# Nanobody replacements against a Christiangramia HPt domain

The target was an HPt domain-containing protein from an unclassified Christiangramia, and the binder was a nanobody of 113 residues.

Target sequence: MLKSPNLDYIKQLSGGDKDFERKIITIIKKELPVEIQSYKKNISAREFEKAAENIHKIKHKIGIFQMEEAYKLAIDYEEALREKEDRYKEKFEIYLGQLKSFVESCEI

Starting nanobody: QVQLQESGGGLVQPGGSLRLSCAASGTRDSAWLMGWYRQAPGKERELVASIFDGGDTAYAESVEGRFTISRDNVKNTLYLQMNSLKPEDTAMYYCRDLSERSWGQGTQVTVSS

This is the structural model for those sequences.
């Protein structure tokens, strides 16, 4: 069963401090679109090492929302890209869509 | 994997200042999100300040305006400048890598006459 993205870890970090939760989400909302755009540019240009760097940064956001299966795939995808292979691209981009939608749905 | 070492604690009079440092090792890149927590005797650990790798910061209300968090991504070092210290700031201060869920060992800050 796939684990849905959630805020449980962010709430743990914040210890009930709603302003801190809001700040983390605000920063992710600011960073993630830029990281996704850079990833799409690099993968379409077949700049696989740069794309791997994009996955590395996006992976932190995947992890903080506890998307465990997506996180494992991101590790494998990053490694494959550094070996100039893109075989996990389609599956990763499905998870990337889920992440993007979840982040957009988060209220500040 | 990530190892964190705090330093810079000590005994200081009310109104004084201290600067805490946290050296990170065992990582290949800068942590995305770092923070300082503190734990006073008999209390839960609480978040004091945090900083993202891009420089954005957040502070607990009790320390805002008095404490400044900063980081040096080249040295992999996190700092907490603590000014206008009060007896209520007495606590063990912990560095945390929130991305990797790591804690340091702690450094004691005591504010007392």
């Amino acid at each position: 069963m796939l684990k849905s993205p959630n805020l449980d870890y962010i709430k743990q970090l914040s210890g009930g401090d709603k302003d801190f939760e809001r700040k983390i989400i605000t920063i992710i909302k600011k960073e993630l679109p830029v990281e996704i755009q850079s990833y799409k540019k690099n993968i379409s240009a077949r700049e696989f090492e740069k794309a791997a760097e994009n996955i590395h940064k996006i992976k932190h956001k995947i992890g903080i929302f506890q998307m465990e299966e997506a996180y494992k795939l991101a590790i494998d995808y990053e490694e494959a890209l550094r070996e100039k292979e893109d075989r996990y691209k389609e599956k990763f981009e499905i998870y990337l869509g889920q992440l993007k939608s979840f982040v957009e749905s988060c209220e500040i | 994997q990530v190892q964190l070492q705090e330093s810079g604690g000590g005994l200081v009079q009310p109104g004084g200042s201290l600067r805490l440092s946290c050296a990170a090792s065992g990582t290949r890149d800068s942590a995305w999100l770092m923070g300082w927590y503190r734990q006073a005797p008999g209390k839960e650990r609480e978040l004091v300040a945090s900083i993202f790798d891009g420089g954005d910061t957040a502070y607990a209300e009790s320390v805002e305006g008095r404490f400044t968090i900063s980081r040096d991504n080249v040295k992999n070092t996190l700092y907490l400048q603590m000014n206008s210290l009060k007896p209520e700031d007495t606590a063990m201060y912990y560095c945390r890598d929130l991305s990797e869920r790591s804690w340091g060992q702690g450094t004691q800050v005591t504010v007392s006459s």

The site was largely helical. It included hydrophobic target residues (Tyr9, Leu13, Phe20, Ile24, Ile27, Ile28, Ile64) and polar ones (Lys23, Glu31, His56, Lys57, His60, Lys61). Numbering runs sequentially along each chain rather than following an antibody scheme.

All structures and binding outcomes were estimated by computation, and none was measured. Each round altered the template, meaning the best nanobody so far, and was compared with it.

## Round 1: Ser99→Arg + Arg101→Thr

This CDR3 pair tended to worsen predicted binding. Arg101 had rested against target Tyr9, whereas threonine found no lasting partner. Position 99 traded a glancing contact with target His60 for one with Tyr9. The pose also moved, so neither replacement could be blamed alone.

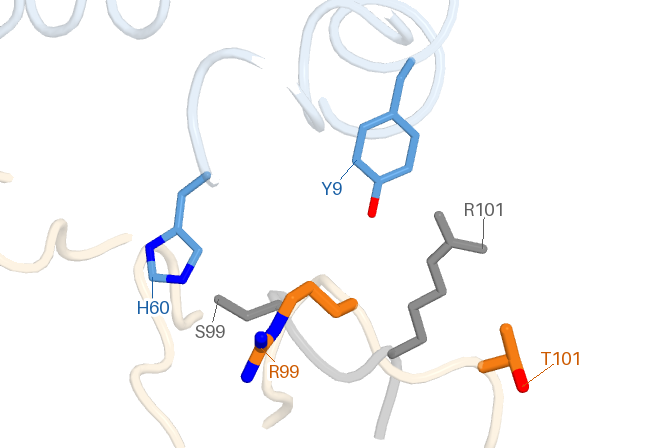
Ser99→Arg + Arg101→Thr near target Tyr9 and His60, with the old binder laid onto the new pose, old side chains gray, new ones orange and target residues blue. Here and below, any dashes link polar atoms that lie close in one sampled model; the text goes by what most predictions agree on, which may be fewer bonds.

## Round 2: Arg96→Tyr

The predicted call for Arg96→Tyr in CDR3 was flat. Arginine had only grazed target Tyr9 and Leu13; tyrosine hydrogen-bonded to the first and packed against the second. Binder Leu98 gained packing but lost its backbone hydrogen bond to Tyr9, possibly offsetting the gains.

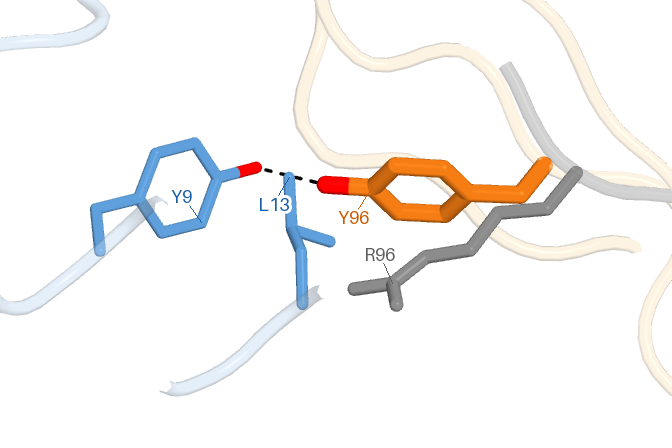
Arg96→Tyr beside target Tyr9 and Leu13.

## Round 3: Trp32→Tyr

With Trp32→Tyr in CDR1, computed affinity increased. Tryptophan had lain against target Ile28, His60, Lys61 and Ile64 and hydrogen-bonded to Glu31. Tyrosine kept all but Ile28 and added a hydrogen bond to Lys61. Binder Phe52 took over Ile28, while binder Tyr59 and Glu64 engaged target Lys23. A smaller ring with a hydroxyl perhaps suited this partly charged patch better. Tyr32 entered the template.

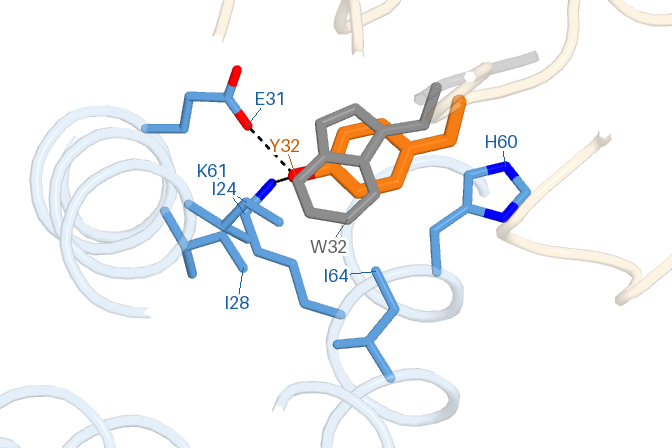
Trp32→Tyr among target Ile28, Glu31, His60, Lys61 and Ile64.

## Round 4: Tyr32→Val + Leu98→Val

Against the template, this variant was predicted to bind far more weakly. Val32 touched target Lys57 and His60 but lacked tyrosine's hydrogen bonds and its Ile64 contact. In CDR3, Val98 kept the backbone bond to target Tyr9 but no longer reached Leu13. Either shortening could have contributed.

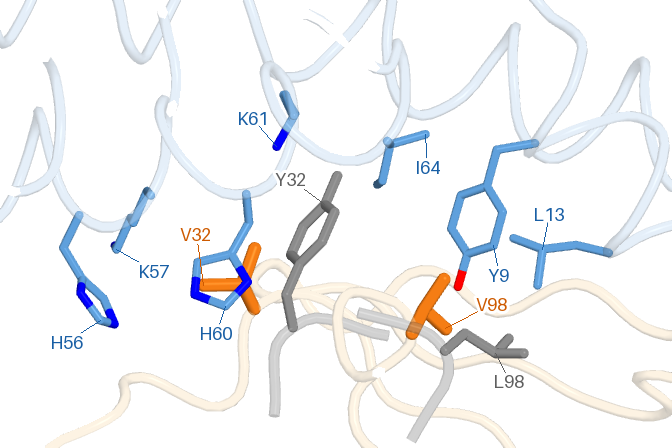
Tyr32→Val + Leu98→Val with target Tyr9, Leu13, Lys57, His60 and Ile64.

## Round 5: Arg101→Leu

Arg101→Leu tended to reduce modelled binding. Both side chains packed against target Tyr9, although framework Leu47 lost touch with target Leu13. The contacts did not clearly explain the decline. With round 1, it suggested that arginine's reach or polar tip mattered.

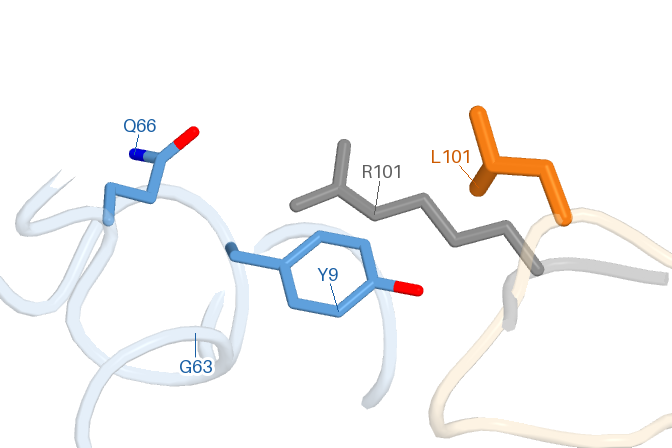
Arg101→Leu near target Tyr9, Gly63 and Gln66.

## Round 6: Asp29→Tyr + Phe52→Met

For this pair, predicted binding was sharply down. In CDR1, Asp29 had brushed target His56, and tyrosine made no stable contact. In CDR2, Phe52 had spanned target Ile24, Ile27 and Ile28, but methionine reached only Ile27. The pose shifted, and framework Tyr37 lost its hydrogen bond to the target Leu13 backbone. Losing a broad ring over the isoleucines was a plausible but unisolated cause.

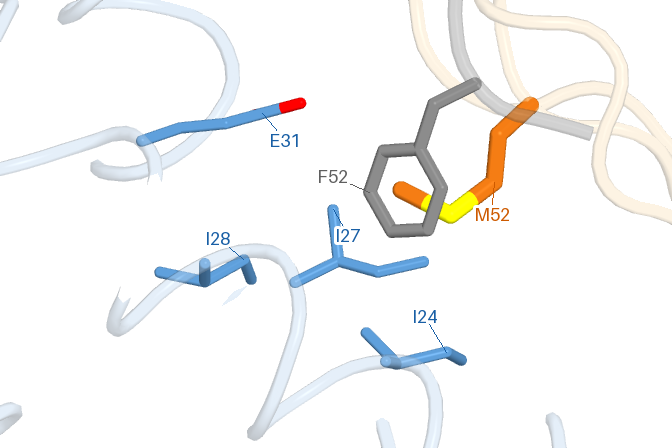
Phe52→Met beside target Ile24, Ile27, Ile28 and Glu31.

## Round 7: Tyr32→Arg

Computed affinity decreased with Tyr32→Arg. Tyrosine's packing and its hydrogen bonds to target Glu31 and Lys61 gave way to a faint contact with His60. Arginine might have paired with Glu31, but did not. A flexible cation probably fitted this lysine-flanked surface less well than a ring.

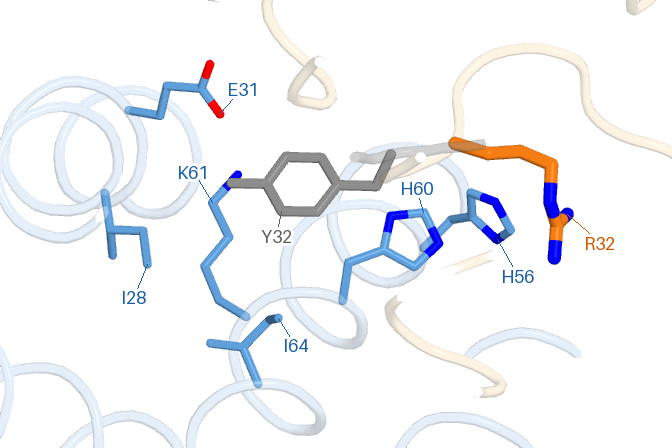
Tyr32→Arg near target Glu31, His60, Lys61 and Ile64.

## Round 8: Gly54→Ser + Asp56→Asn

This CDR2 variant was predicted to bind more tightly than the template. Gly54 had had no regular partner, and Asp56 had formed a salt bridge with target Lys30 while sitting near the like-charged Glu31. Ser54 and Asn56 both hydrogen-bonded to Glu31, and Asn56 kept the packing on target Ile27.

Offering neutral donors to the carboxylate apparently outweighed losing the salt bridge and binder Tyr32's bond to Glu31. Both replacements were carried forward, their separate contributions unknown.

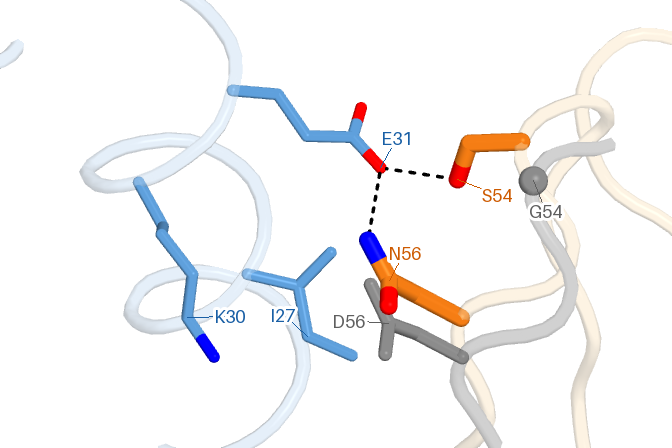
Gly54→Ser + Asp56→Asn with target Ile27, Lys30 and Glu31.

## Round 9: Ala58→Ser + Arg96→Gly

These replacements tended to weaken predicted binding. In CDR2, Ser58 kept alanine's contacts with target Phe20 and Lys23, while Gly96 gave up arginine's light touch on target Tyr9 and Leu13. Binder Asn56 and Tyr59 also lost their hydrogen bonds to the target. A hydroxyl beside Phe20 or a loop loosened by glycine could have been responsible.

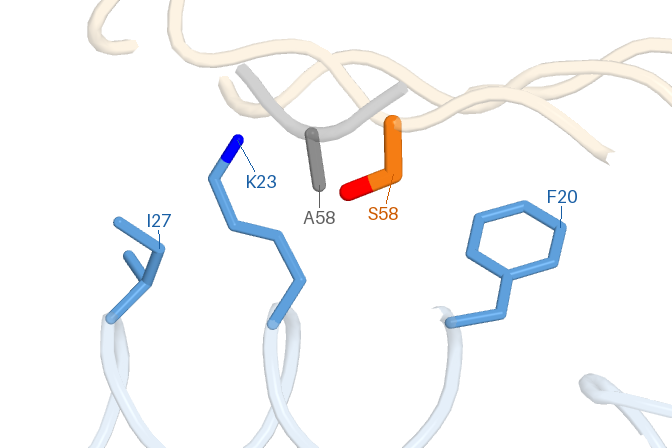
Ala58→Ser near target Phe20, Lys23 and Ile27.

## Round 10: Tyr32→Thr + Tyr59→Met

The modelled call for this pair was down. Thr32 retained target His60 but lost the Ile64 packing and Lys61 hydrogen bond. In CDR2, Met59 preserved the backbone bond to target Lys23. The contacts therefore pointed toward position 32, without isolating it.

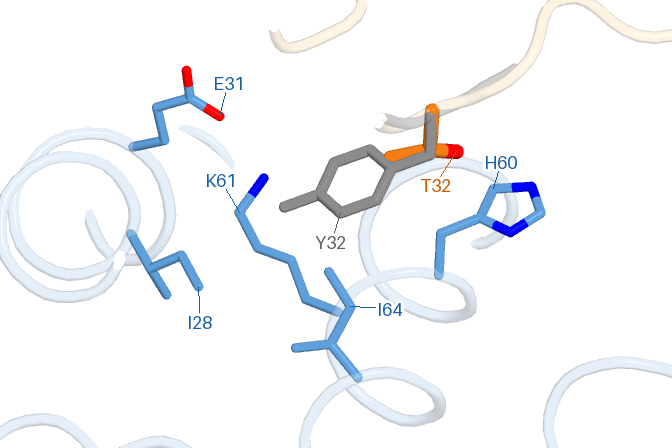
Tyr32→Thr near target His60, Lys61 and Ile64.

## Round 11: Leu98→Trp

With Leu98→Trp, expected affinity roughly matched the template's. Tryptophan kept the backbone bond to target Tyr9 and exchanged packing on Leu13 for Tyr9, Gly63 and Ile64. The wider coverage brought no evident benefit, and leucine stayed.

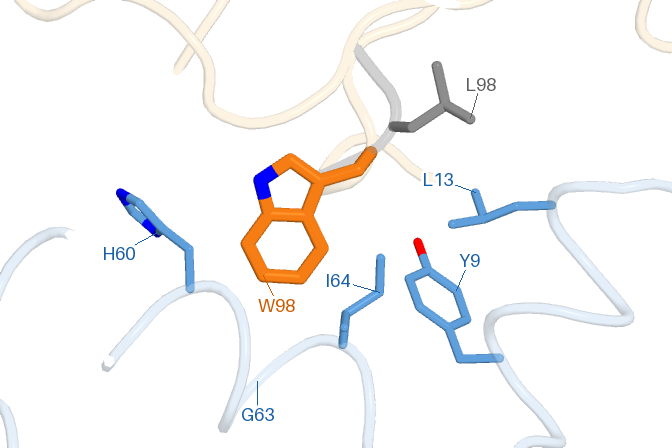
Leu98→Trp among target Tyr9, Leu13, Gly63 and Ile64.

## Round 12: Tyr59→Phe

The Tyr59→Phe variant and the template were predicted to bind about equally. The hydrogen bond to target Lys23 came from the binder's backbone and survived, so the hydroxyl seemed dispensable.

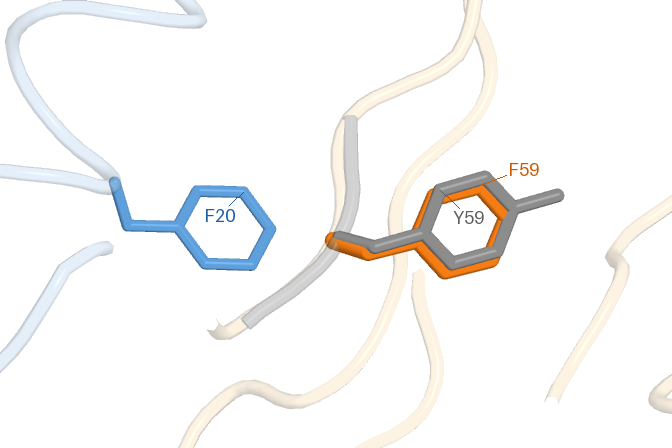
Tyr59→Phe near target Phe20.

## Round 13: Leu33→Phe

Leu33→Phe in CDR1 tended to improve computed binding. Leucine had only skimmed target Leu13 and Ile64, whereas phenylalanine packed against Ile24 and Ile64, probably filling hydrophobic space more fully. Binder Tyr32 now leaned on target Lys57, and binder Asp53 formed a salt bridge with that lysine. Binder Leu47 regained target Leu13 as Leu98 left it. Phe33 joined the template.

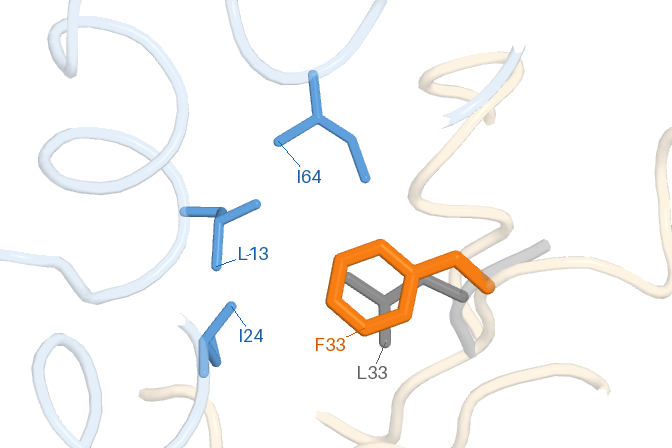
Leu33→Phe among target Leu13, Ile24 and Ile64.

## Round 14: Arg96→Thr

For Arg96→Thr, predicted binding was down. Arginine's marginal contacts with target Tyr9 and Leu13 vanished, as did binder Tyr37's bond to Leu13 and binder Ser50's packing on target Phe20. Since tyrosine had been tolerated and glycine had appeared in a losing pair, a large side chain here may have supported neighbouring contacts.

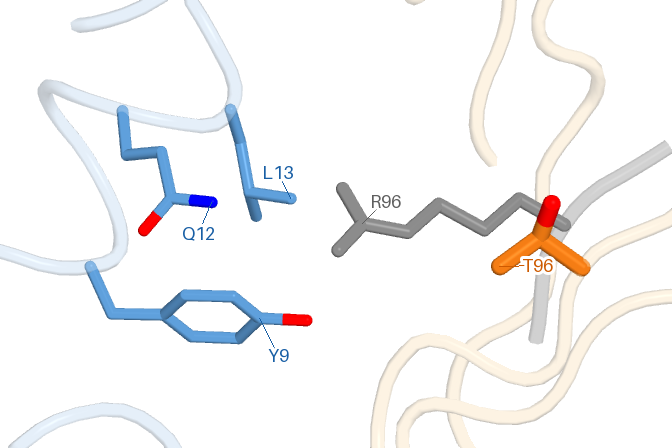
Arg96→Thr near target Tyr9, Gln12 and Leu13.

## Round 15: Phe33→Ile + Phe52→Leu

Modelled affinity fell steeply with this pair. Ile33 still reached target Ile24 and Ile64 and added Leu13, but Leu52 held only Ile27, losing Ile28. Binder Tyr32 and Asp53 both left target Lys57. As in round 6, removing the ring at 52 accompanied a large decline, again alongside another replacement.

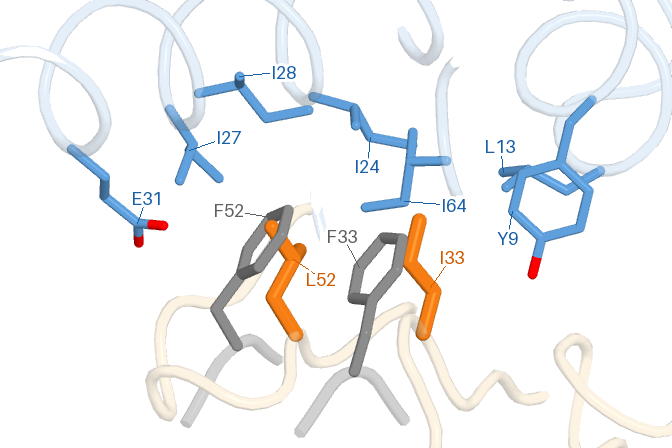
Phe33→Ile + Phe52→Leu with target Leu13, Ile24, Ile27, Ile28 and Ile64.

## Round 16: Asp29→Asn

The Asp29→Asn variant was expected to bind much like the template. Aspartate had hydrogen-bonded to target His56 and packed against His60; asparagine kept neither contact. Those interactions evidently contributed little.

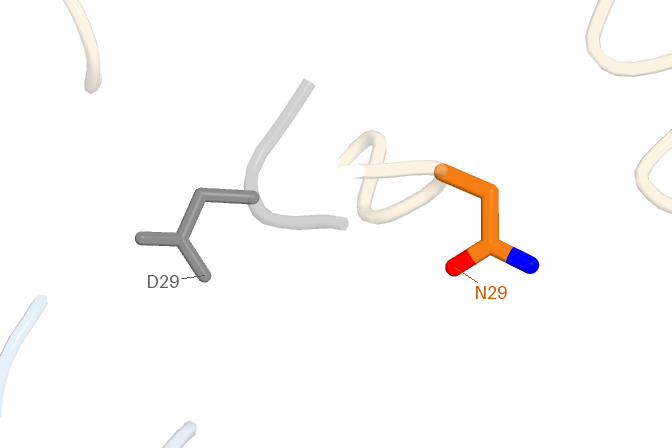
Asp29→Asn, with the old binder laid onto the new pose and no target residue close enough to draw.

## Round 17: Leu98→Tyr

Leu98→Tyr tended to worsen predicted binding severely. Tyrosine kept the backbone bond to target Tyr9, packed against Tyr9 and Leu13, and hydrogen-bonded to His60. However, binder Tyr32 and Asp53 lost target Lys57, and binder Leu47 lost Leu13. The local gains may have displaced more useful contacts. Size alone was an incomplete explanation, since tryptophan had been tolerated before Phe33 arrived.

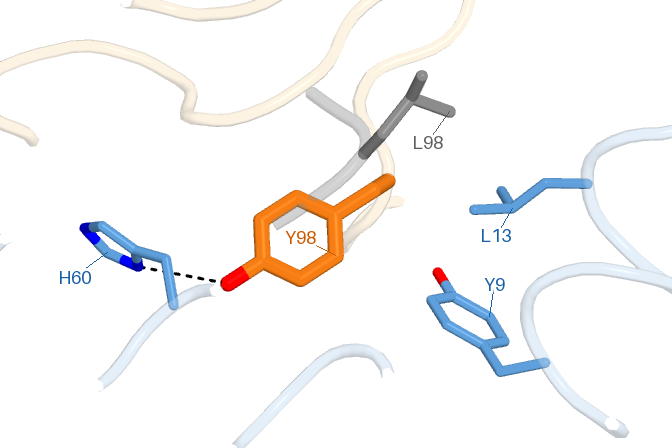
Leu98→Tyr beside target Tyr9, Leu13 and His60.

## Round 18: Asp29→Tyr

The computed call for Asp29→Tyr alone was flat, although the contacts with target His56 and His60 disappeared. This made Phe52→Met the likelier cause of round 6's decline, though the template had changed since.

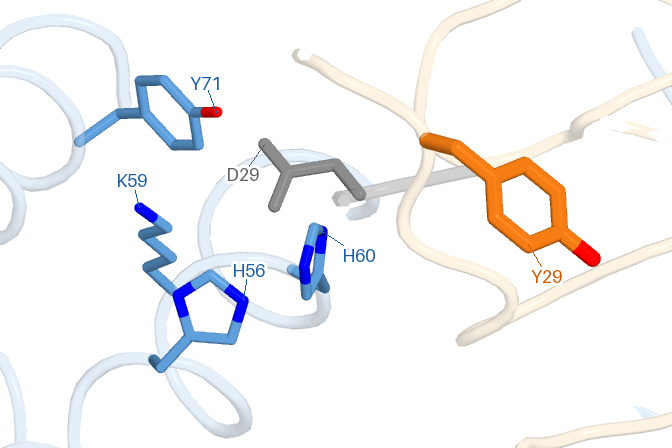
Asp29→Tyr near target His56, Lys59, His60 and Tyr71.

## Round 19: Tyr59→Phe

On the template containing Phe33, Tyr59→Phe left predicted affinity about level. The backbone bond to target Lys23 again persisted without the hydroxyl, and tyrosine was retained.

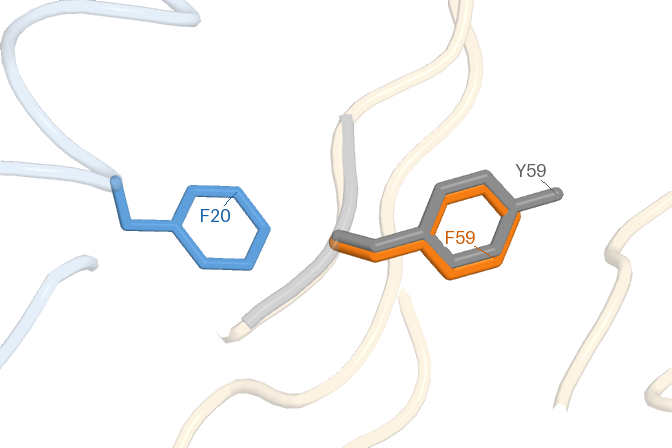
Tyr59→Phe with target Phe20.

## The resulting design

The best design was the template from round 13, carrying Trp32→Tyr + Leu33→Phe + Gly54→Ser + Asp56→Asn. It was predicted to bind far better than the starting nanobody, with a confidently modelled interface.

Final sequence: QVQLQESGGGLVQPGGSLRLSCAASGTRDSAYFMGWYRQAPGKERELVASIFDSGNTAYAESVEGRFTISRDNVKNTLYLQMNSLKPEDTAMYYCRDLSERSWGQGTQVTVSS

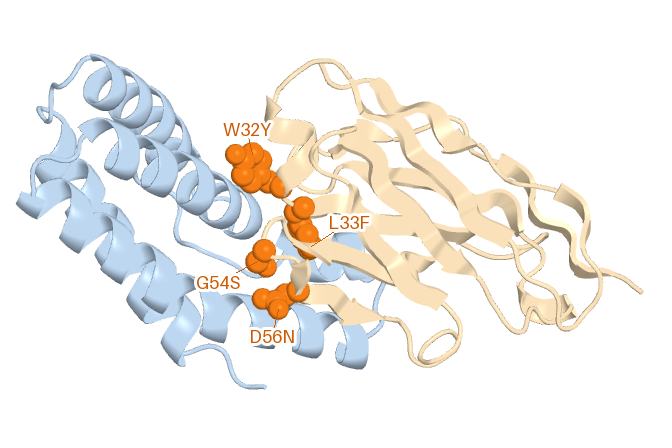
The whole final complex, with the target pale blue, the binder pale orange and side chains that differ from the start as orange spheres.

## What the target wants from a binder

The predictions favored aromatic residues at the centre of the interface: binder Tyr32 against target Lys57 and His60, Phe33 against Ile24 and Ile64, and Phe52 over Ile27 and Ile28. The case for Phe52 rested on paired replacements. Beside target Glu31, they favored neutral hydrogen-bond donors, with Ser54 and Asn56 tested together.

Around this core, binder Leu47, Ser50, Ala58 and Ala60 covered target Phe20, and Tyr37 bonded to the target Leu13 backbone. Binder Asp53 and Glu64 paired with target Lys57 and Lys23, respectively. Most of these residues were never varied. In CDR3, the predictions supported a large residue at 96, leucine at 98 and arginine at 101, all near target Tyr9. Position 29 tolerated asparagine or tyrosine, and 59 tolerated phenylalanine.

The modelling argued against non-aromatic residues at 32 or 52, small ones at 96, leucine at 101 and tyrosine at 98 alongside Phe33. Extra contacts at a replaced residue did not reliably improve predicted binding when established contacts were lost elsewhere.